# Antibody loops on the surface of acyl carrier protein

A methionine, the very first residue of the target chain, stands out at a site otherwise rich in charged side chains, most of them acidic. The target is acyl carrier protein, which carries growing acyl chains during fatty acid synthesis.

Target sequence: MSFEQRVKKVVAEQLDVSGDVDNNASFIDDLGADSLDTVELVMSLEEEFDCEIPDDQAENITTVQQAIDYVNNNL

Starting antibody Fv: VH: QVQLQESGPGLVKPSQTLSLTCSFSGFSYPIGGIGAGWIRQPSGKGLEWLAYISPKGSTDYNPSLKSRLTISKDTSKNQVSLKITSVTAADTAVYFCARIIVLTVAYWGQGTLVTVSS VL: DIQMTQSTSSLSASVGDRVTITCRASQRIDGELAWYQQKPGKAVKLLIYYASTLKSGVPSRFSGSGSGTDYTLTISSLQQEDFATYFCQQYDRLPLTFGQGTKLEIK

Predicted complex (target, then binder):
Amino acid sequence: MSFEQRVKKVVAEQLDVSGDVDNNASFIDDLGADSLDTVELVMSLEEEFDCEIPDDQAENITTVQQAIDYVNNNL
Amino acid sequence: QVQLQESGPGLVKPSQTLSLTCSFSGFSYPIGGIGAGWIRQPSGKGLEWLAYISPKGSTDYNPSLKSRLTISKDTSKNQVSLKITSVTAADTAVYFCARIIVLTVAYWGQGTLVTVSS
Amino acid sequence: DIQMTQSTSSLSASVGDRVTITCRASQRIDGELAWYQQKPGKAVKLLIYYASTLKSGVPSRFSGSGSGTDYTLTISSLQQEDFATYFCQQYDRLPLTFGQGTKLEIK
């Protein structure tokens, strides 16, 4: 399974989104997340990919595509 | 260190309701956004998934038991609970609570034995 | 529903052996397959997810492979602490289902 598909599964599960998740969707503006939801989402991504995302980089992850890009570039 | 600890009655009589609680600890943040679930293992047998509760509280149940199962979450106490109604000897098993992410069981509890006996 | 079959329920081996445990799905799964290790009195431990991705902290002698319906867990040089029961699990779709387990015993 691709990193993109894995990211989308985490996002859909974490934010309780049904159906396809758009790559360009904003967590807050498009998927209904609040600031706590975004912190919990980053934690779930770290757990799924068995990694640590530094806080200064986590602040830049606000869309689905940005999460995909982070994982592809940093593993 | 992430830890899950089951608490249960040990012995339950047939036709009664079995209630289990799982306490989560060792997270850096409150567990309000985690998926969790329950899995059981009858003596000398395989693992059987029972229930899942999503970060936002949506629930899924094993269809073979779903009419008897209720999973719930108390995020203020970092607890997840399971109830099984109308138990029989077939419900005798070790019950595990689980931290579930993308339907994979990332962390398991130590398990608690529940015996259904007259 | 997807049934998971581990054709071997018990396997005897010696320290240093290469051991392979197999798991077959009744339907194609898209690599959404996990392996677990269970020892008496201990919490069950996730070893491998997405068929071949090693969980952090799991020794590199463990590896997973497979696709479609056929999956394997391999221990390249068996250690004393590896004697346990191993379960596969599919998570392609609900209900989540497990193999019946393969008990790895000292020869």

Structures and outcomes here are a computer model's predictions, and none is measured.

The prefixes H: and L: mark the antibody's heavy and light chains, and target residues have no prefix. Numbering runs sequentially along each chain rather than following an antibody scheme. Each trial is made on, and compared with, the best design so far, called the template.

## The heavy-chain loops

Trial 1. What happens when H:Y29R exchanges an aromatic ring in CDR-H1 for a positive charge?

Result: The variant ranks worse, and the template stays. Arginine might seem a natural partner for an acidic target, but neither the starting design nor the variant is placed reliably on it, so contacts cannot explain the decline.

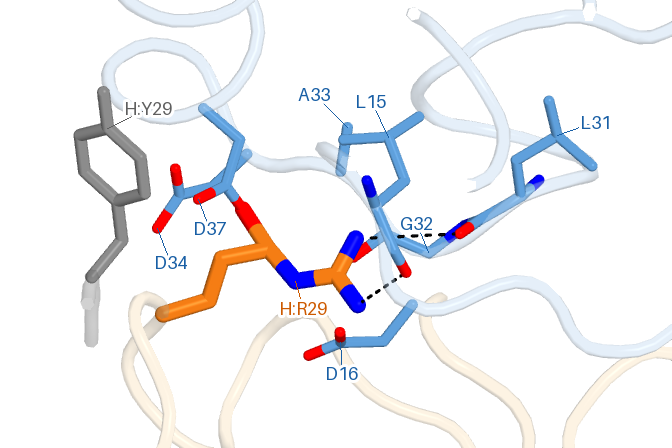
H:Y29R near target Leu15, Asp16, Asp34 and Asp37, with the old binder laid onto the new pose, the old side chain gray, the new one orange and target residues blue. The close-ups each come from a single predicted structure, whose polar contacts are dashed; the text counts only contacts that most of the models share.

Trial 2. How does CDR-H2 respond to H:Y52F with H:K56M, which remove a hydroxyl and a charge?

Result: The pair comes out behind in the prediction and is dropped. The binding geometry is uncertain both before and after, and the effects of the two substitutions cannot be separated.

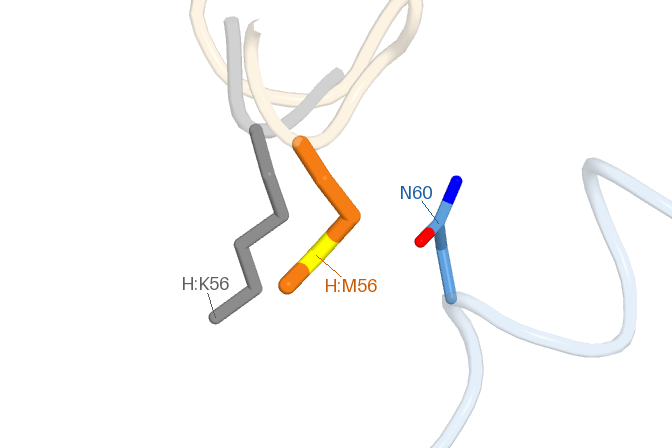
H:K56M and target Asn60, with the old binder laid onto the new pose.

Trial 3. Does it matter if H:I101L moves a side-chain branch in CDR-H3?

Result: Predicted binding is far stronger, and the variant becomes the template. The antibody now has a well-defined position, with H:Leu101 resting against Glu47 and Glu48 on a target helix.

Glutamate has a nonpolar stem beneath its charged tip, which offers a surface for such packing. Leucine is the same size as isoleucine but branches farther from the backbone, so the gain probably reflects a shape that better suits this surface or the loop itself.

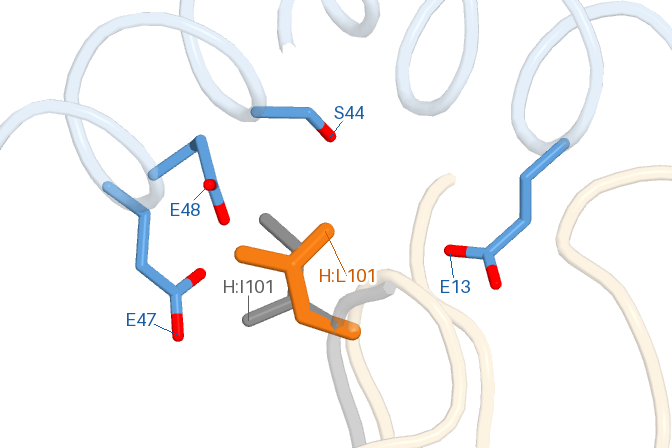
H:I101L with target Glu13, Ser44, Glu47 and Glu48.

Trial 4. What follows from combining H:G33N in CDR-H1 with H:K56H in CDR-H2?

Result: This design ranks far worse and is set aside. In the template, the backbone of H:Gly33 hydrogen-bonds to Gln14 and Glu40, while H:Lys56 lies along Leu15 and Asp16 and forms a salt bridge with Asp37. The variant has no dependable placement. Asparagine may disturb the close backbone approach, and the shorter, mostly neutral histidine is unlikely to replace the salt bridge. Either or both could be responsible.

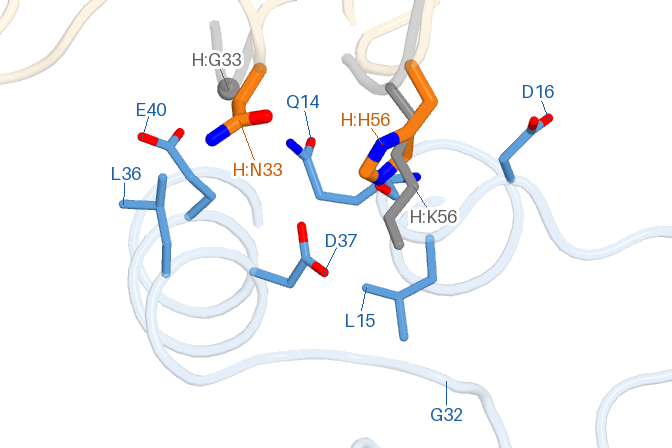
H:G33N and H:K56H among target Gln14, Leu15, Asp16, Asp37 and Glu40.

Trial 5. What does H:G33R do on its own?

Result: Predicted binding is far weaker, so glycine stays. The model no longer settles on an arrangement for the complex, leaving no support for the backbone bonds to Gln14 and Glu40. Position 33 is therefore sensitive by itself. Glycine's compactness or backbone freedom seems to count for more than a positive charge near the target's acids.

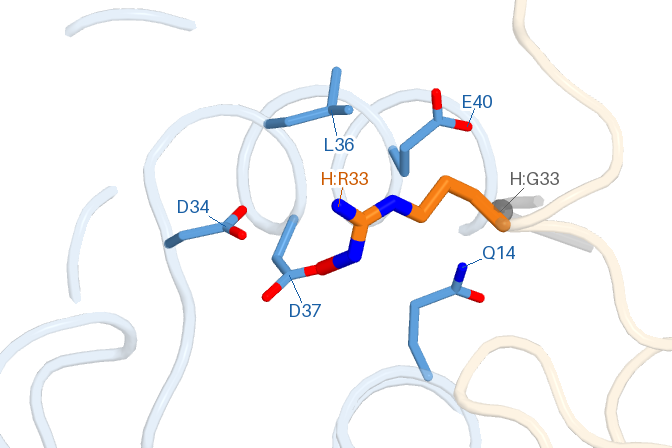
H:G33R with target Gln14, Asp34, Leu36, Asp37 and Glu40.

## Along the target's first helix

Trial 6. How does the design fare with H:V102D in CDR-H3 and L:Y50L in CDR-L2?

Result: It falls far behind in the prediction and is not kept. In the template, H:Val102 sits against Lys9 and Val10 and makes a backbone hydrogen bond to Glu13, while L:Tyr50 lies against Met1 and Arg6. The variant cannot be positioned with confidence.

Aspartate could in principle pair with Lys9, but it also brings a negative charge beside nonpolar Val10 and acidic Glu13. Leucine lacks tyrosine's broad, flat face. Both are plausible costs, and this trial does not distinguish them.

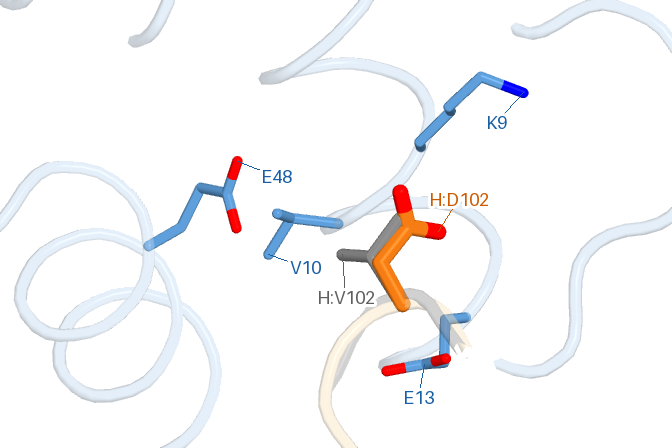
H:V102D near target Lys9, Val10, Glu13 and Glu48, with the variant laid onto the earlier design's pose.

## CDR-H1 and CDR-H2 at the acidic surface

Trial 7. What comes of placing arginine in both loops, through H:Y29R and H:S54R?

Result: The pair ranks better and is carried forward. H:Tyr29 only packs against Met43, whereas H:Arg29 keeps that contact and adds hydrogen bonds to Ser44 and the backbone of Glu40. H:Arg54 trades serine's hydrogen bond to Asp16 for a salt bridge with Glu13. Elsewhere, H:Lys56 loses its packing against Asp16, and H:Val102 and H:Leu103 lose their backbone bonds to Glu13.

Arginine's long stem and polar tip appear to suit this surface, though neither substitution can take the credit alone. H:Y29R ranks worse in Trial 1, so its value may depend on the residues that accompany it.

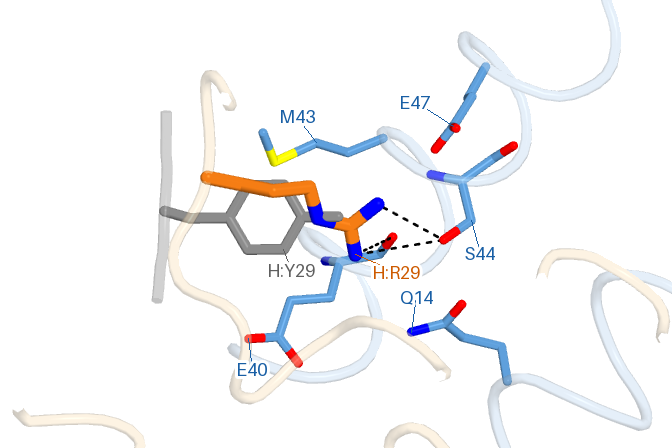
H:Y29R with target Gln14, Glu40, Met43, Ser44 and Glu47.

Trial 8. What changes when H:K56R swaps one positive side chain for another?

Result: The ranking is about the same, and the template keeps lysine. Both residues lie against Leu15, hydrogen-bond to the backbone of Gly32 and pair with Asp37. Arginine adds a bond to the Leu15 backbone and packing against Asp16 without a clear benefit, which suggests that lysine already supplies what matters.

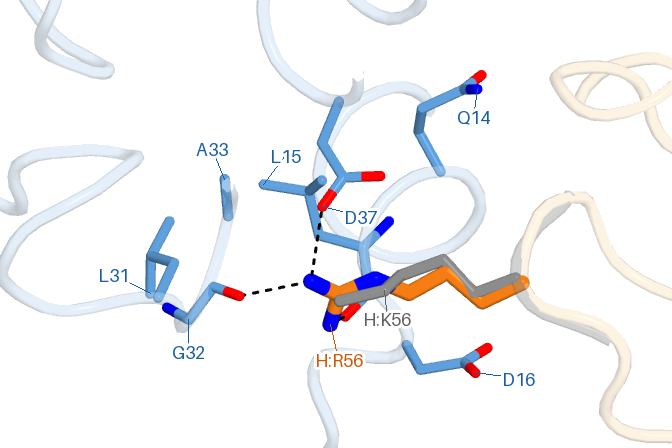
H:K56R beside target Leu15, Asp16, Gly32 and Asp37.

Trial 9. And what of arginine one position earlier, with H:P55R?

Result: The variant ranks far worse, and proline is retained. H:Pro55 rests against Gln14, while H:Arg55 instead forms salt bridges with Asp37 and Glu40 and packs against the latter. H:Phe27 gains contact with Met43, and H:Arg29 with Val39 and Val42. However, hydrogen bonds disappear between H:Arg29 and Ser44, the H:Gly33 backbone and Gln14, and L:Tyr49 and Arg6.

Changes reaching as far as the light chain suggest that the whole antibody shifts. Proline may hold CDR-H2 in a shape whose loss the new salt bridges cannot offset.

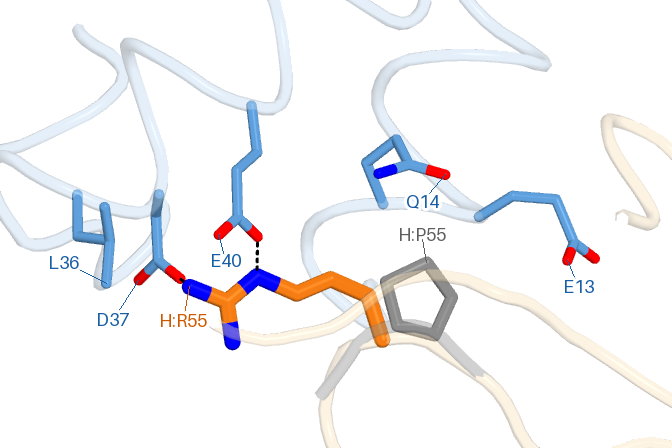
H:P55R with target Glu13, Gln14, Leu36, Asp37 and Glu40.

## Light-chain loops and CDR-H2

Trial 10. What is the effect of L:Y91H, which puts a smaller ring in CDR-L3?

Result: The variant comes out ahead in the prediction and becomes the template. Neither ring makes a consistent contact with the target. Elsewhere, H:Lys56 regains its packing against Asp16 and H:Val102 its backbone bond to Glu13, while H:Arg54 loses its salt bridge with Glu13. The effect is presumably indirect, perhaps through the seating of neighbouring loops, but the contacts do not establish a cause.

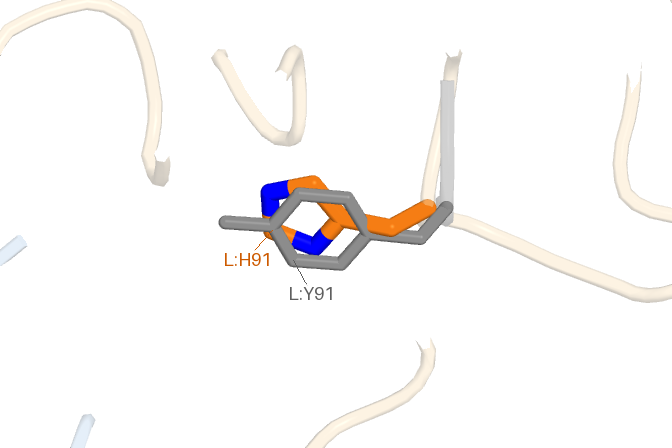
L:Y91H, with no target residue close enough to be drawn.

Trial 11. How does H:K56R behave now that L:His91 is present?

Result: Predicted binding is essentially unchanged, so lysine stays again. Arginine preserves the contacts with Leu15, Asp16 and Asp37 and adds hydrogen bonds to the backbones of Leu15 and Gly32. On both templates, either long, positive side chain seems to serve.

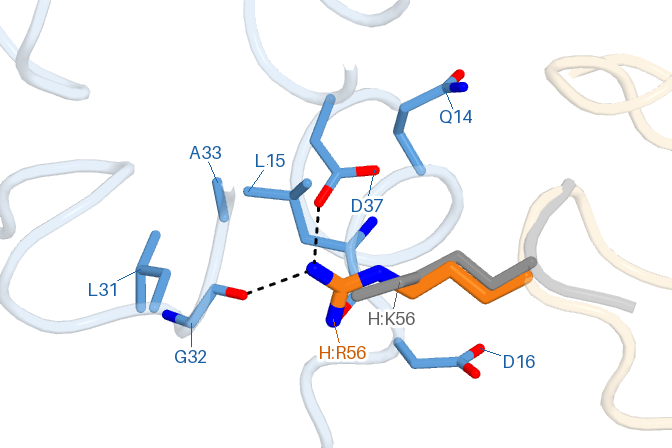
H:K56R with target Leu15, Asp16, Gly32 and Asp37.

Trial 12. What happens when L:T53D introduces a negative charge into CDR-L2?

Result: Predicted binding is weaker, and the substitution is dropped. L:Thr53 only grazes Arg6, whereas L:Asp53 forms a salt bridge with it, and L:Tyr50 gains a hydrogen bond to Glu48. These gains do not explain the outcome. One possibility is that stripping water from a carboxylate, close to a largely acidic protein, costs more than the salt bridge returns.

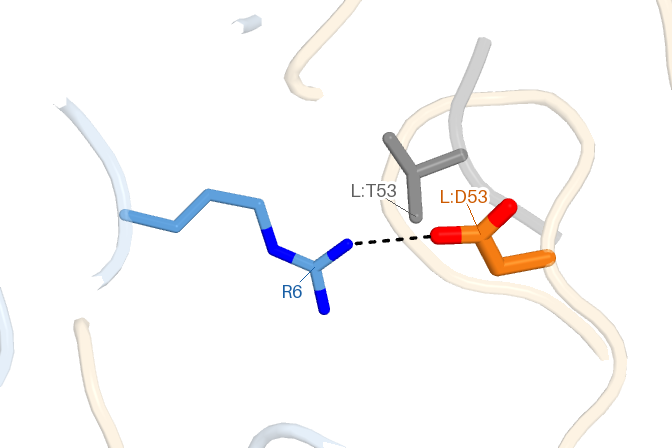
L:T53D beside target Arg6.

## Heavy-chain contacts across the site

Trial 13. How does H:R99N, at the base of CDR-H3, affect the design?

Result: It ranks worse, so arginine remains. H:Arg99 forms a salt bridge with Glu47, while the shorter, neutral asparagine has no lasting contact with the target. The backbone bond from H:Val102 to Glu13 also goes. Arginine probably helps to position the loop as well as matching the target's charge.

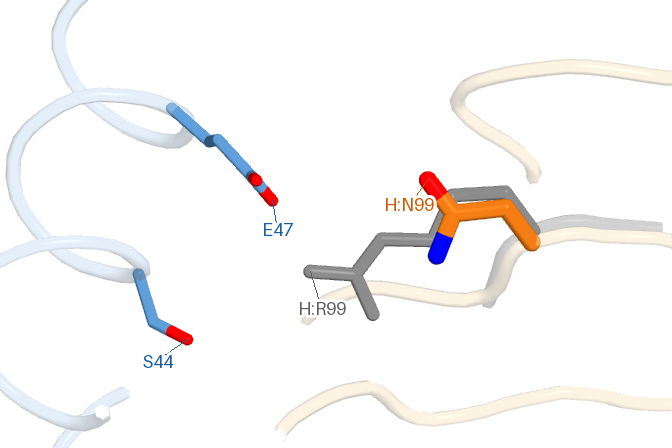
H:R99N with target Ser44 and Glu47.

Trial 14. What do the bulkier side chains of H:S28V and H:G33Y do in CDR-H1?

Result: Together they come out behind in the prediction, and neither is kept. Position 28 just brushes Met43 as either serine or valine. H:Tyr33 retains the backbone bond to Gln14 and adds packing against Leu36 and Glu40, so the contacts show no obvious loss.

A large residue can evidently be accommodated here, and the valine may share the blame. Still, every variant that replaces H:Gly33 ranks below its template, which may reflect a backbone shape that glycine adopts most easily.

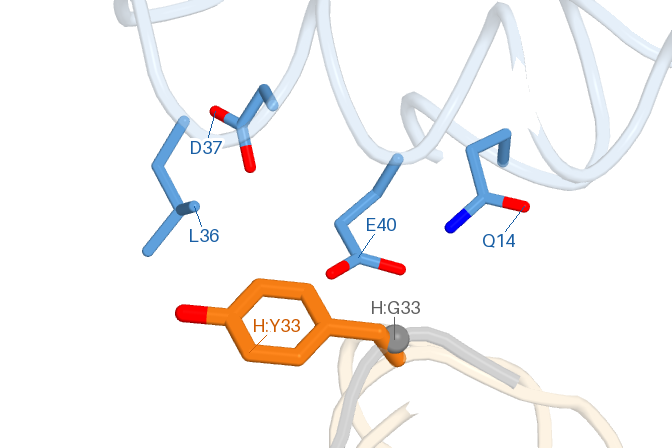
H:G33Y with target Gln14, Leu36, Asp37 and Glu40.

Trial 15. What follows when H:S58K adds a long, positive side chain to CDR-H2?

Result: Predicted binding is stronger, and the variant becomes the template. Serine and lysine both make only glancing contact with Asp16, so no new bond accounts for the gain. Longer-range attraction to the acidic target is a reasonable but unconfirmed explanation.

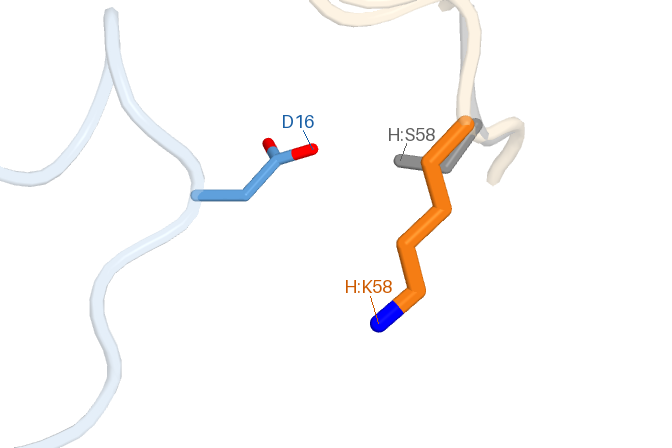
H:S58K beside target Asp16.

## The whole interface

The best design overall is that of Trial 15, which carries H:Y29R, H:S54R, H:S58K, H:I101L and L:Y91H. It ranks far better than the start, and its interface is predicted with confidence.

Final sequence: VH: QVQLQESGPGLVKPSQTLSLTCSFSGFSRPIGGIGAGWIRQPSGKGLEWLAYIRPKGKTDYNPSLKSRLTISKDTSKNQVSLKITSVTAADTAVYFCARILVLTVAYWGQGTLVTVSS VL: DIQMTQSTSSLSASVGDRVTITCRASQRIDGELAWYQQKPGKAVKLLIYYASTLKSGVPSRFSGSGSGTDYTLTISSLQQEDFATYFCQQHDRLPLTFGQGTKLEIK

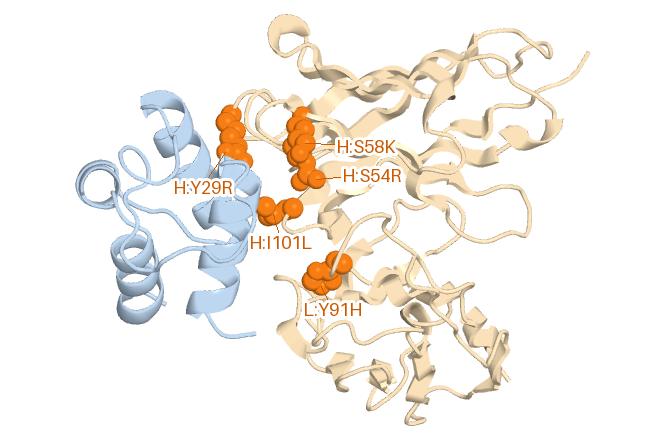
The final complex, with the target pale blue, the binder pale orange and the side chains that differ from the start as orange spheres.

In CDR-H3, the predictions favor nonpolar side chains of a particular shape. The clearest case is leucine over isoleucine at H:101, against Glu47 and Glu48. Beside it, H:Val102 covers Lys9 and Val10, and its backbone and that of H:Leu103 bond to Glu13.

Facing the target's acids, they favor long, positive side chains: arginine at H:99 for Glu47, and lysine or arginine at H:56 for Asp37. In the final model, H:Arg29 pairs with Glu40 and Glu47 and also contacts Met43 and Ser44, although its benefit is seen only together with H:Arg54. Lysine at H:58 and histidine at L:91 are favored despite little or no direct contact.

Around Glu13 and Gln14, the best design keeps H:Gly33 for a backbone hydrogen bond, H:Pro55 for packing and H:Tyr52 for a further hydrogen bond. On the light-chain side, L:Tyr50 lies over Met1, Arg6 and Lys9, L:Tyr49 bonds to Arg6 and Glu48, L:Glu32 pairs with Lys9, and L:Ser56 bonds to Asp50. These light-chain residues and H:Tyr52 are never varied alone, so their individual importance is less certain.

The predictions disfavor replacing H:Gly33, putting arginine at H:55, shortening H:Arg99 to asparagine, and the variants that add aspartate at L:53 or H:102. Overall, they favor positive charge where it preserves the fit of the loops, and they do not reliably reward an extra salt bridge or hydrogen bond.